# Self-Test: A Nanobody on the Archaeal Polymerase Subunit Rpo4

## The target and the starting design

The target is DNA-directed RNA polymerase subunit Rpo4 from an unclassified Candidatus Bathyarchaeota; the sequence may be one domain of it. In archaea, Rpo4 pairs with Rpo7 to form the polymerase stalk. Both the structures and the binding outcomes below are computed predictions, not laboratory measurements.

Target sequence: MQGDPLPYKVINSHPISNPEAKKILSSIGEENLDQFQKRTLDYTTKFSKVDAETAEKLIKELTTKFELTEVEAIEIVNCMPKTVEELRTFFAGGRRIIEMEKLNAIIDLLNAHSS

The binder is a nanobody, numbered sequentially along its chain.

Starting design: QVQLQESGGGLVQAGGSLRLSCAASGYTFGILPTGWYRQAPGKEREFVAAISSGGGTNYADSVKGRFTISRDNAKNTVYLQMNSLKPEDTAVYYCAALGNLGQFWLYWGQGTQVTVSS

Predicted structure:
């Protein structure tokens, strides 16, 4: 029988969004990246929908004001869903029920930062 | 699990030198670059230097010409040679690495204090 998971989080690491990863890779300079790192920069460039500063602000608001998990907030910001239907997929694959008002407020927040 | 361990900090007089080390375990650096950041009291953490797996380097303007980042792939260790230190270099220095485990993760060491006295 496997034991219970550890009771604490590792405090010296955290997930980051695609825009933040893009910013880190760009700070090194594309000419200084190897082939694999260039593919990673290309991926984060193609799939980032907002810049790193905006992503950080959105993730903070999603985790504090809307009480989402950090992973949920990061996945949402990486995608920038435009509809409630798309947004629902980030909550246990759509199995967790979230109030329509909360979902609409999240979409309004994302739309305010996407243009 | 990725672990980063900094060493080499301490107290040094202005104009002096220190060499910081960052040893990594539990993850291969070769996919994504590692770097150094620093944070002075009351200020935001700021970029200092980064080195790619291919050896390319980049530095913050405030340290160019004084600091040199290098890597020993066999030891999974990144170094920061700091010369001509100034009191404004006083900060906690953090090693960082970017990893990809299905999504991107930023890993930090515990930090090592560098204090430069005038």
């Amino acid at each position: 029988m496997q034991g219970d998971p550890l009771p604490y989080k590792v405090i010296n690491s955290h997930p980051i969004s695609n825009p933040e990863a893009k910013k880190i890779l760009s700070s090194i300079g594309e000419e200084n990246l190897d082939q694999f790192q260039k593919r990673t920069l290309d991926y984060t460039t193609k799939f980032s929908k907002v810049d790193a500063e905006t992503a950080e602000k959105l993730i903070k608001e999603l985790t504090t004001k809307f009480e989402l998990t950090e992973v949920e907030a990061i996945e949402i910001v990486n995608c920038m869903p435009k509809t409630v239907e798309e947004l629902r997929t980030f909550f246990a694959g759509g199995r967790r029920i979230i109030e329509m008002e909360k979902l609409n407020a999240i979409i309004d927040l994302l739309n305010a930062h996407s243009s | 699990q990725v672990q980063l361990q900094e060493s080499g900090g301490g107290l040094v007089q202005a104009g002096g030198s220190l060499r910081l080390s960052c040893a990594a375990s539990g993850y291969t650096f070769g996919i994504l670059p590692t770097g150094w950041y620093r944070q002075a009291p009351g200020k935001e953490r700021e970029f200092v230097a980064a080195i790619s797996s291919g050896g390319g380097t980049n530095y913050a303007d405030s340290v160019k010409g004084r600091f040199t980042i290098s890597r020993d792939n066999a030891k999974n260790t990144v170094y920061l040679q700091m010369n001509s230190l100034k009191p404004e270099d006083t900060a906690v220095y953090y090693c960082a690495a970017l990893g990809n485990l299905g999504q991107f993760w930023l890993y930090w060491g515990q930090g090592t204090q560098v204090t430069v006295s005038s």

The binder's CDR3 makes most of the modelled interface. Its Phe104 packs among the target's Ile16, Asn18, Ala21, Thr40, Tyr43 and Thr44, while Leu98 and Leu106 cover other greasy target residues, including Ile24. Trp105 lies on the target's Ser13, His14 and Pro15. At the other side, CDR1 Pro33 packs on the target's Leu25 and Ile28, and CDR2 contributes mostly hydrogen bonds. This design is the first template: each trial changes the current template, which is updated only when a variant outranks it.

## Trial 1: A50L, T57S, N58S

What happens when three CDR2 residues change together? In the template, Ala50 packs on the target's Ile28, Thr57 grazes Ile28 and Asn32, and Asn58 packs on Ile28 while its side chain hydrogen-bonds to Ser27's backbone.

Result: The set is predicted to be neutral, and the template stays. Leu50 still packs on Ile28, and Ser58 keeps the hydrogen bond but loses the packing. The largely preserved contacts plausibly explain the small effect.

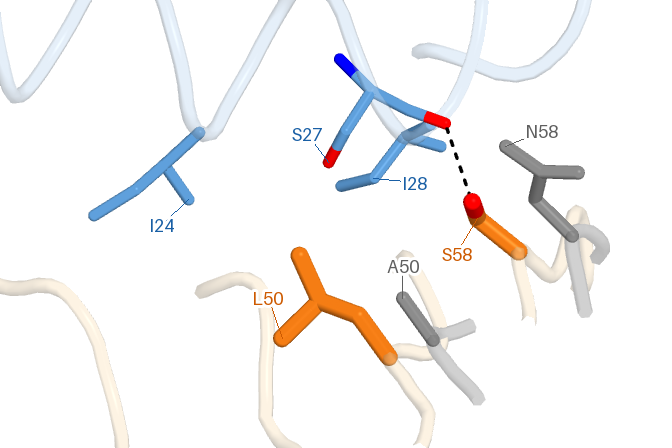
Close-up of N58S and A50L with the target's Ile24, Ser27 and Ile28; old side chains are gray, new ones orange and target residues blue. Dashes in these pictures mark polar contacts in a single prediction; some don't hold up in repeat predictions, and the text doesn't count them.

## Trial 2: S52R

Can CDR2 position 52 take a long, charged side chain? The template's Ser52 uses its small side chain to hydrogen-bond to the backbone of the target's Asn32.

Result: S52R ranks worse, so Ser52 stays. The model does not place the variant reliably, so no new contacts can be read. Arginine's bulk and charge may suit this spot poorly.

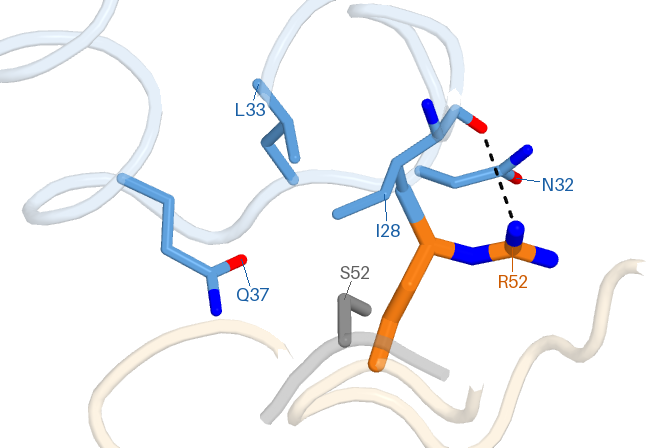
Close-up of S52R with the target's Ile28, Asn32, Leu33 and Gln37.

## Trial 3: F104N, L106V

How much does the greasy part of CDR3 matter? Phe104 packs on six target residues and pairs backbone to backbone with Ile16. Leu106 packs on the target's His14, Ile16 and Ile24 and pairs through its backbone with His14.

Result: A large predicted loss follows, and the template is unchanged. The variant has no trustworthy placement. Swapping an aromatic ring for a polar amide in greasy surroundings is a likely contributor, but the two replacements are not separated here.

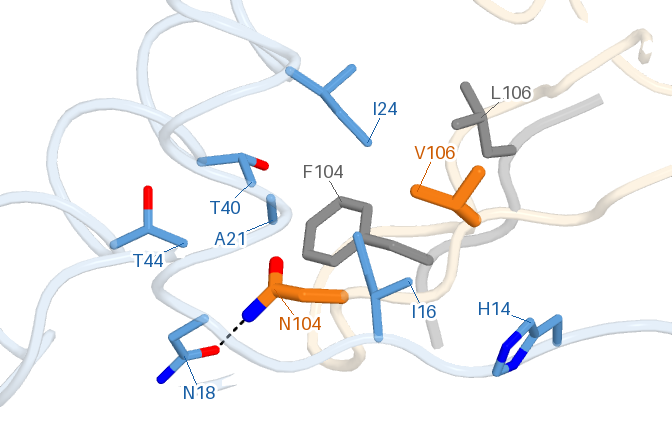
Close-up of F104N and L106V with the target's His14, Ile16, Asn18, Ala21, Ile24, Thr40 and Thr44.

## Trial 4: L32Q, W105S

What if a CDR1 leucine and a CDR3 tryptophan both become polar? Leu32 only brushes the target's Leu25, Gln37 and Thr40, whereas Trp105 packs on Ser13, His14 and Pro15.

Result: The pair is inferior by the score, and neither replacement is kept. Its contacts cannot be read with confidence. Serine is far smaller than tryptophan, so lost coverage is a reasonable suspicion, though L32Q may share the blame.

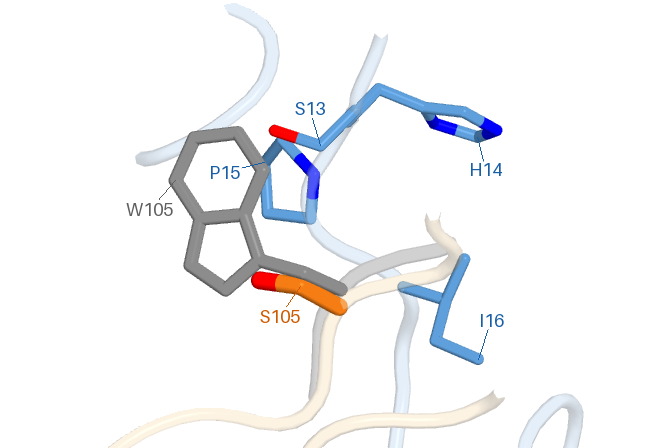
Close-up of W105S with the target's Ser13, His14, Pro15 and Ile16.

## Trial 5: I31R, L32P, P33V

Does CDR1 tolerate three changes in a row? Ile31 lightly touches the target's Phe36 and Gln37, Leu32 has only slight contacts, and Pro33 packs on Leu25 and Ile28.

Result: Binding is predicted to stay about level, and the template holds. Val33 packs on the target's Ile28 and Gln37, while Arg31 and Pro32 each graze Gln37. Position 33 remains greasy, which may help explain the tolerance, but opposing effects could also cancel.

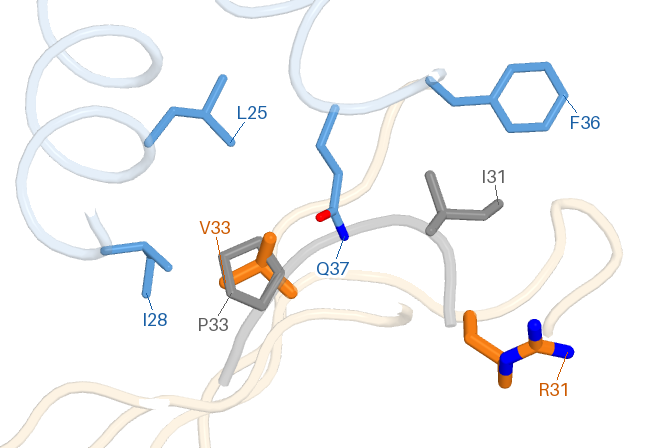
Close-up of P33V and I31R with the target's Leu25, Ile28, Phe36 and Gln37.

## Trial 6: A50M, S52H, L98S

What follows from two larger CDR2 side chains and a smaller, polar one in CDR3? Ala50 packs on the target's Ile28, Ser52 hydrogen-bonds to Asn32's backbone, and Leu98 packs on Ile16, Ala21, Ile24 and Leu25.

Result: This set is predicted to weaken binding greatly, and all three are dropped. The new interface is not modelled dependably. Removing leucine's greasy bulk is a plausible cause, but the trial cannot assign the loss to one position.

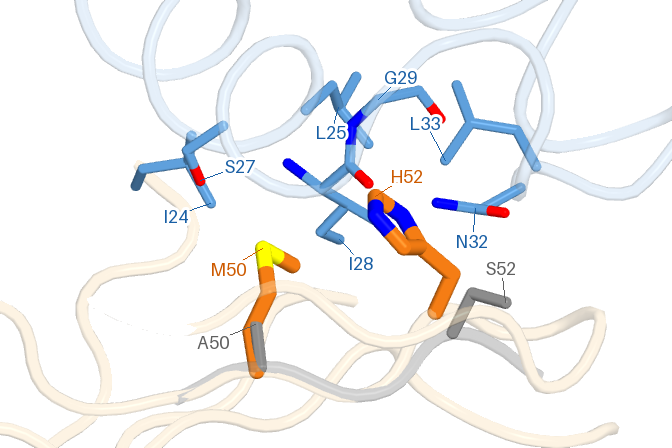
Close-up of S52H and A50M, the variant laid onto the earlier design's pose, with the target's Ile24, Leu25, Ser27, Ile28, Gly29, Asn32 and Leu33.

## Trial 7: L32A, L98Q, Y107F

What if Leu98 becomes a polar residue of similar length, alongside two other replacements? Leu98 packs on the target's Ile16, Ala21, Ile24 and Leu25; Leu32 makes slight contacts, and Tyr107 packs on Ser13.

Result: The combination ranks far worse, leaving the template as it is. Again, no reliable contacts emerge. Glutamine's polarity probably fits Leu98's greasy surroundings badly, yet the shares of L32A and Y107F remain unknown.

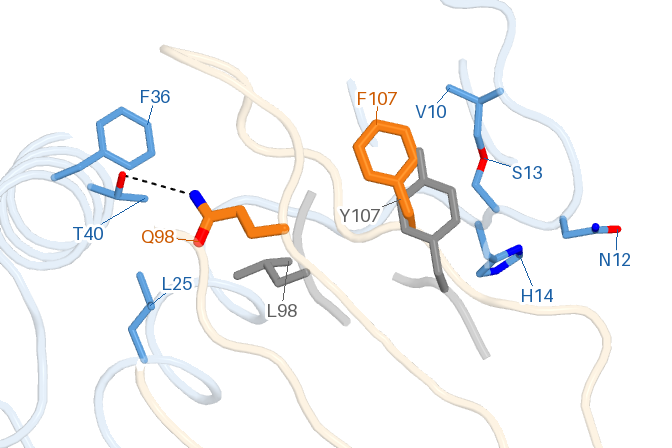
Close-up of L98Q and Y107F with the target's Val10, Asn12, Ser13, His14, Leu25, Phe36 and Thr40.

## Trial 8: F104T

What does Phe104 contribute when it alone is replaced? It packs on the target's Ile16, Asn18, Ala21, Thr40, Tyr43 and Thr44, and its backbone pairs with Ile16.

Result: F104T is predicted to be strongly deleterious, so Phe104 stays. The variant's placement is uncertain. As a single replacement, it ties the loss to this position; threonine's smaller size and lack of a ring are the likely reasons.

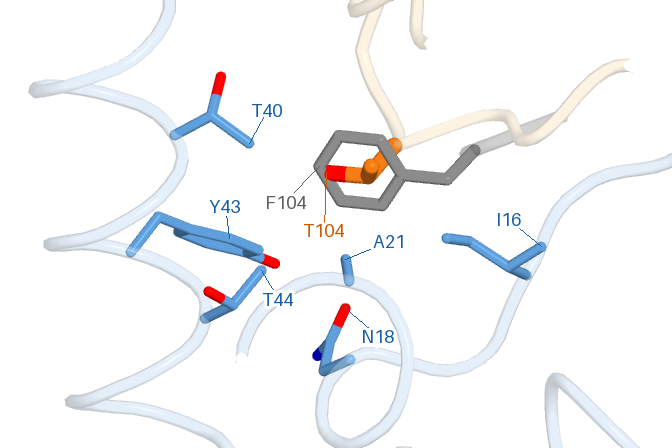
Close-up of F104T with the target's Ile16, Asn18, Ala21, Thr40, Tyr43 and Thr44.

## Trial 9: P33I

Can a different greasy residue serve CDR1 position 33? Pro33 packs on the target's Leu25 and Ile28.

Result: A large predicted gain makes P33I part of the template. Ile33 packs on the target's Ile24 as well as Leu25 and Ile28. Ser53 loses its hydrogen bond to Asp34, so the added greasy contact probably outweighs that loss.

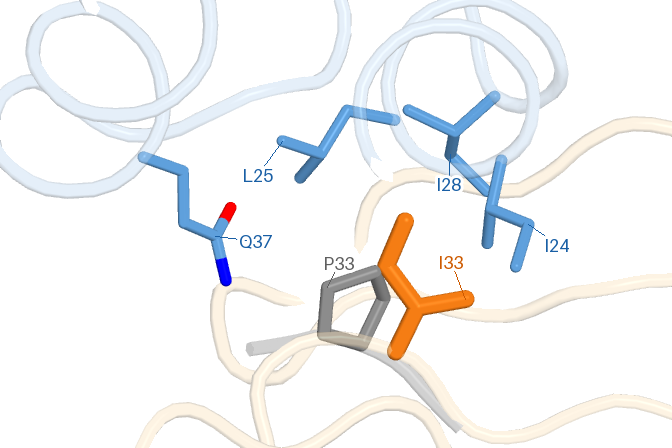
Close-up of P33I with the target's Ile24, Leu25, Ile28 and Gln37.

## Trial 10: N100T

Does CDR3 position 100 matter? Asn100 makes only slight contact with the target's Thr40.

Result: N100T is predicted to be neutral, and the template keeps Asn100. Thr100 has no lasting contact with the target. Since so little contact existed beforehand, the flat outcome is unsurprising.

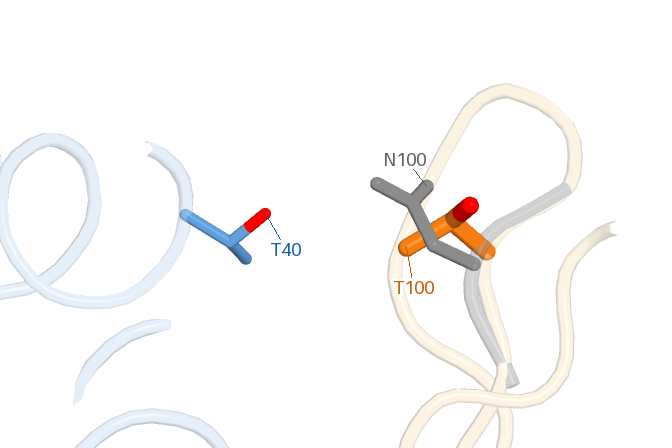
Close-up of N100T with the target's Thr40.

## Trial 11: S52W, L98F, N100T

What if positions 52 and 98 both become aromatic, with N100T alongside? In the template, Ser52 hydrogen-bonds to the backbone of the target's Asn32, Leu98 packs on Ile24 and Leu25, and Asn100 grazes Thr40.

Result: Binding is predicted to weaken greatly, and the set is rejected. Trp52 packs on the target's Leu25, Phe36 and Gln37, and Phe98 reaches Ile16, Ala21, Ile24 and Leu25. However, Ile33 loses its packing on Ile24 and Leu25, and Leu32's backbone loses its hydrogen bond to Gln37. The bulky rings may disturb CDR1; N100T, neutral alone, is a less likely culprit.

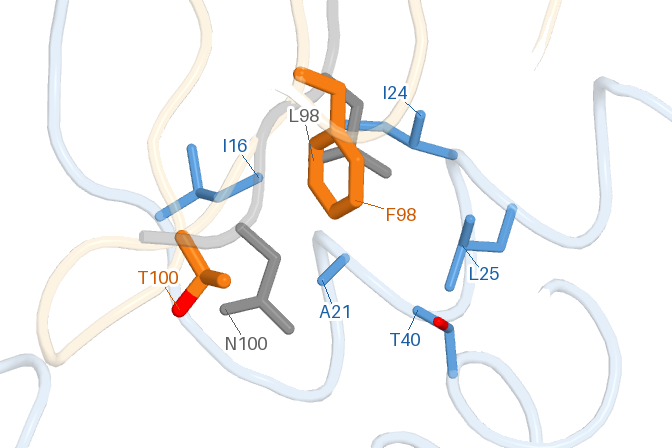
Close-up of L98F and N100T with the target's Ile16, Ala21, Ile24, Leu25 and Thr40.

## Trial 12: I33W, T57Y

How do two larger aromatic residues fare in CDR1 and CDR2? Ile33 packs on the target's Ile24, Leu25 and Ile28, while Thr57's backbone hydrogen-bonds to Asn32.

Result: The pair is superior by the score, and both replacements enter the template. Trp33 keeps the greasy contacts and adds side-chain hydrogen bonds to Ser27 and Ile24's backbone. Tyr57 only touches Ile28 and Asn32 lightly. Leu32 and Phe47 gain packing elsewhere, though Ser52 loses its bond to Asn32. Trp33's added contacts may help, but neither replacement is tested alone.

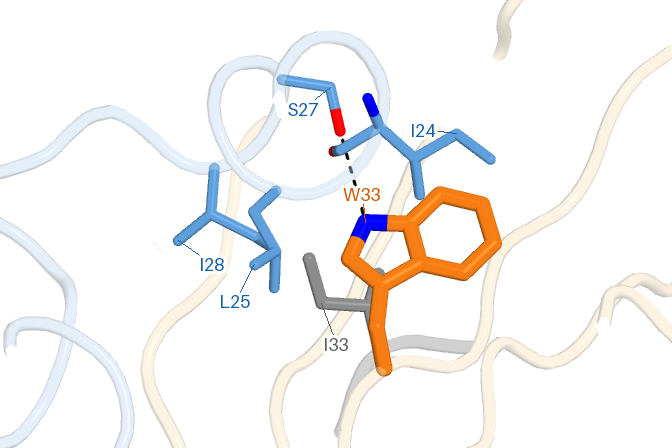
Close-up of I33W with the target's Ile24, Leu25, Ser27 and Ile28.

## Trial 13: W33I, S52T, N58K

What if isoleucine returns at position 33 while two CDR2 residues change? Trp33 has the contacts just described, Ser52 now hydrogen-bonds to the target's Gln37, and Asn58 packs on Ile28 and bonds to Ser27's backbone.

Result: Another predicted gain carries all three into the template, with Tyr57 retained. Ile33 packs on the target's Leu25 and Ile28, Thr52 on Gln37, and Lys58 on Ser27 and Ile28. Several hydrogen bonds disappear, so the contacts do not clearly explain the improvement or identify its source.

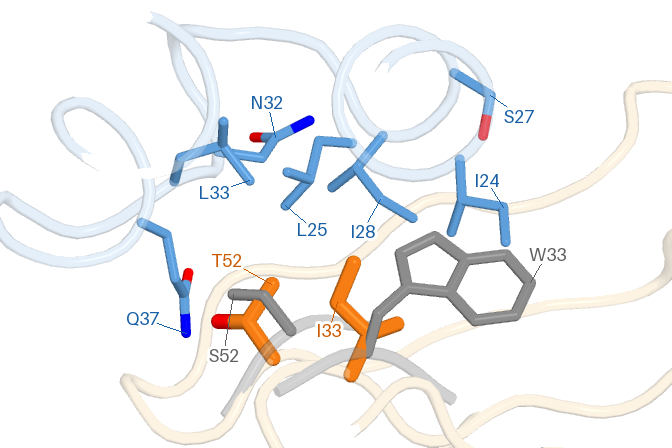
Close-up of W33I and S52T with the target's Ile24, Leu25, Ser27, Ile28, Asn32, Leu33 and Gln37.

## Trial 14: I33L, K58N, W105Y

Can position 58 revert to asparagine while positions 33 and 105 take related side chains? Ile33 packs on the target's Leu25 and Ile28, Lys58 on Ser27 and Ile28, and Trp105 on Ser13, His14 and Pro15.

Result: The trio ranks worse, and the template stands. Leu33 adds packing on Ile24 and Asn58 regains its bond to Ser27's backbone, but Tyr105 no longer packs on Ser13. Tyrosine's smaller ring system may cover less surface; the loss still belongs to the set.

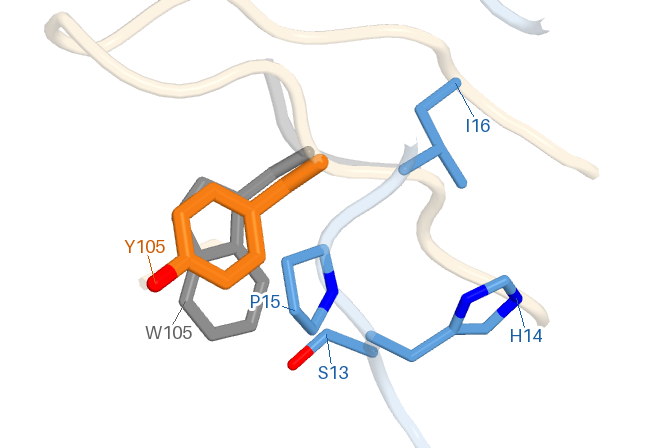
Close-up of W105Y with the target's Ser13, His14, Pro15 and Ile16.

## Trial 15: I33L

What does leucine do at position 33 by itself? Ile33 packs on the target's Leu25 and Ile28.

Result: No clear change is predicted, so Ile33 remains. Leu33 packs on Ile24 instead. Both side chains are greasy and similar in size, which probably makes them interchangeable here.

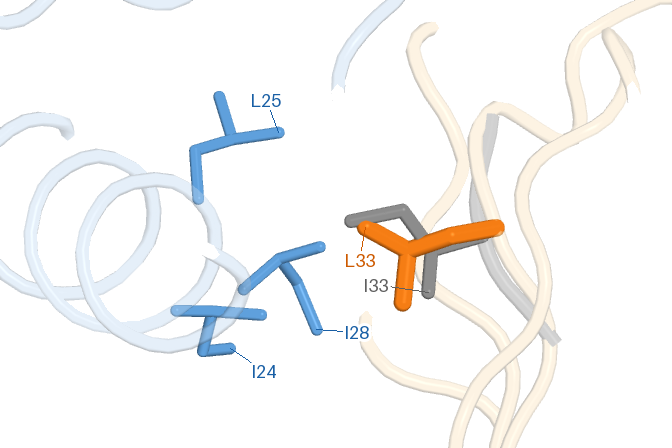
Close-up of I33L with the target's Ile24, Leu25 and Ile28.

## Trial 16: S53T, F104Y

Can Phe104 gain a hydroxyl while Ser53 becomes threonine? Ser53 hydrogen-bonds to the target's Gln37; Phe104 packs on Ile16, Ala21, Thr40, Tyr43 and Thr44.

Result: The pair is predicted to be strongly deleterious, and neither is adopted. Thr53 keeps its bond. Tyr104 gains hydrogen bonds to Thr44 and Thr40's backbone but loses packing on Tyr43, while Gln103 loses a bond to Ile16's backbone and Leu106 its packing on Ile24. The added polarity may be unwelcome, though S53T is not ruled out.

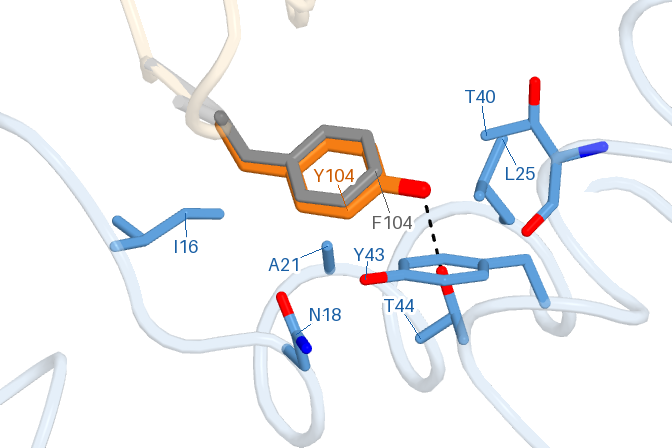
Close-up of F104Y with the target's Ile16, Asn18, Ala21, Leu25, Thr40, Tyr43 and Thr44.

## Trial 17: I33V

Is a slightly smaller greasy residue enough at position 33? Ile33 packs on the target's Leu25 and Ile28.

Result: I33V is predicted to be neutral, and the template keeps Ile33. Val33 still packs on Ile28 but not Leu25. Retained greasy character probably explains the tolerance.

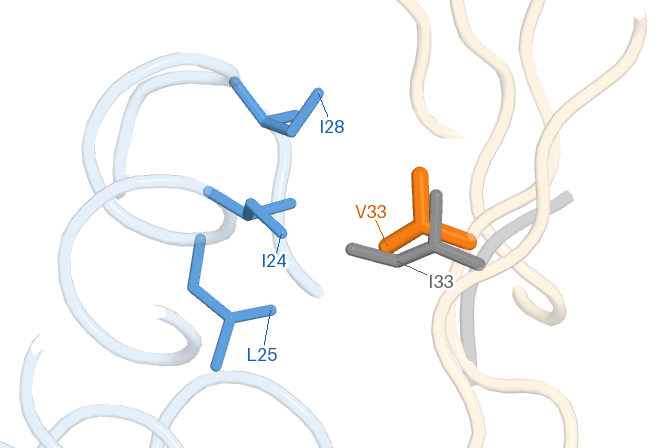
Close-up of I33V with the target's Ile24, Leu25 and Ile28.

## The final design

The overall best is the template from trial 13, carrying P33I, S52T, T57Y and N58K relative to the start. It ranks far better than the starting design, and its interface is modelled with confidence.

Final design: QVQLQESGGGLVQAGGSLRLSCAASGYTFGILITGWYRQAPGKEREFVAAITSGGGYKYADSVKGRFTISRDNAKNTVYLQMNSLKPEDTAVYYCAALGNLGQFWLYWGQGTQVTVSS

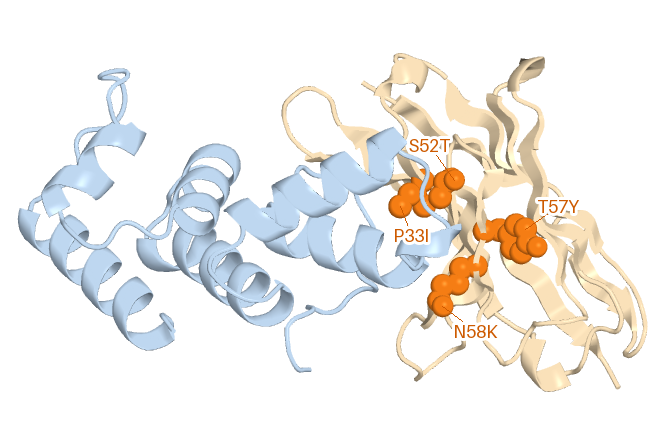
The whole final complex, with the target pale blue, the binder pale orange and the side chains that differ from the start shown as orange spheres.

## What this target wants from a binder

The predictions favor a greasy CDR3 core. Phe104 is the clearest anchor: threonine alone costs much, and the sets containing asparagine or tyrosine also fall far. Keep Leu98 too, since serine, glutamine and phenylalanine all appear in heavily losing sets, though never alone. Trp105 looks worth keeping over serine or tyrosine, with the same reservation. Leu106 also covers greasy target surface, but its replacement is tested only beside F104N.

At position 33, the predictions favor a greasy side chain against the target's Ile24, Leu25 and Ile28. Isoleucine clearly outranks proline in the starting context; leucine and valine match it later. Tryptophan also appears in a winning pair.

In CDR2, avoid arginine at position 52. Histidine and tryptophan there are doubtful, while threonine belongs to a winning set. Tyr57 and Lys58 also arrive in winning sets, so their individual value is unsettled. Position 100 barely engages the target and offers little to gain from threonine.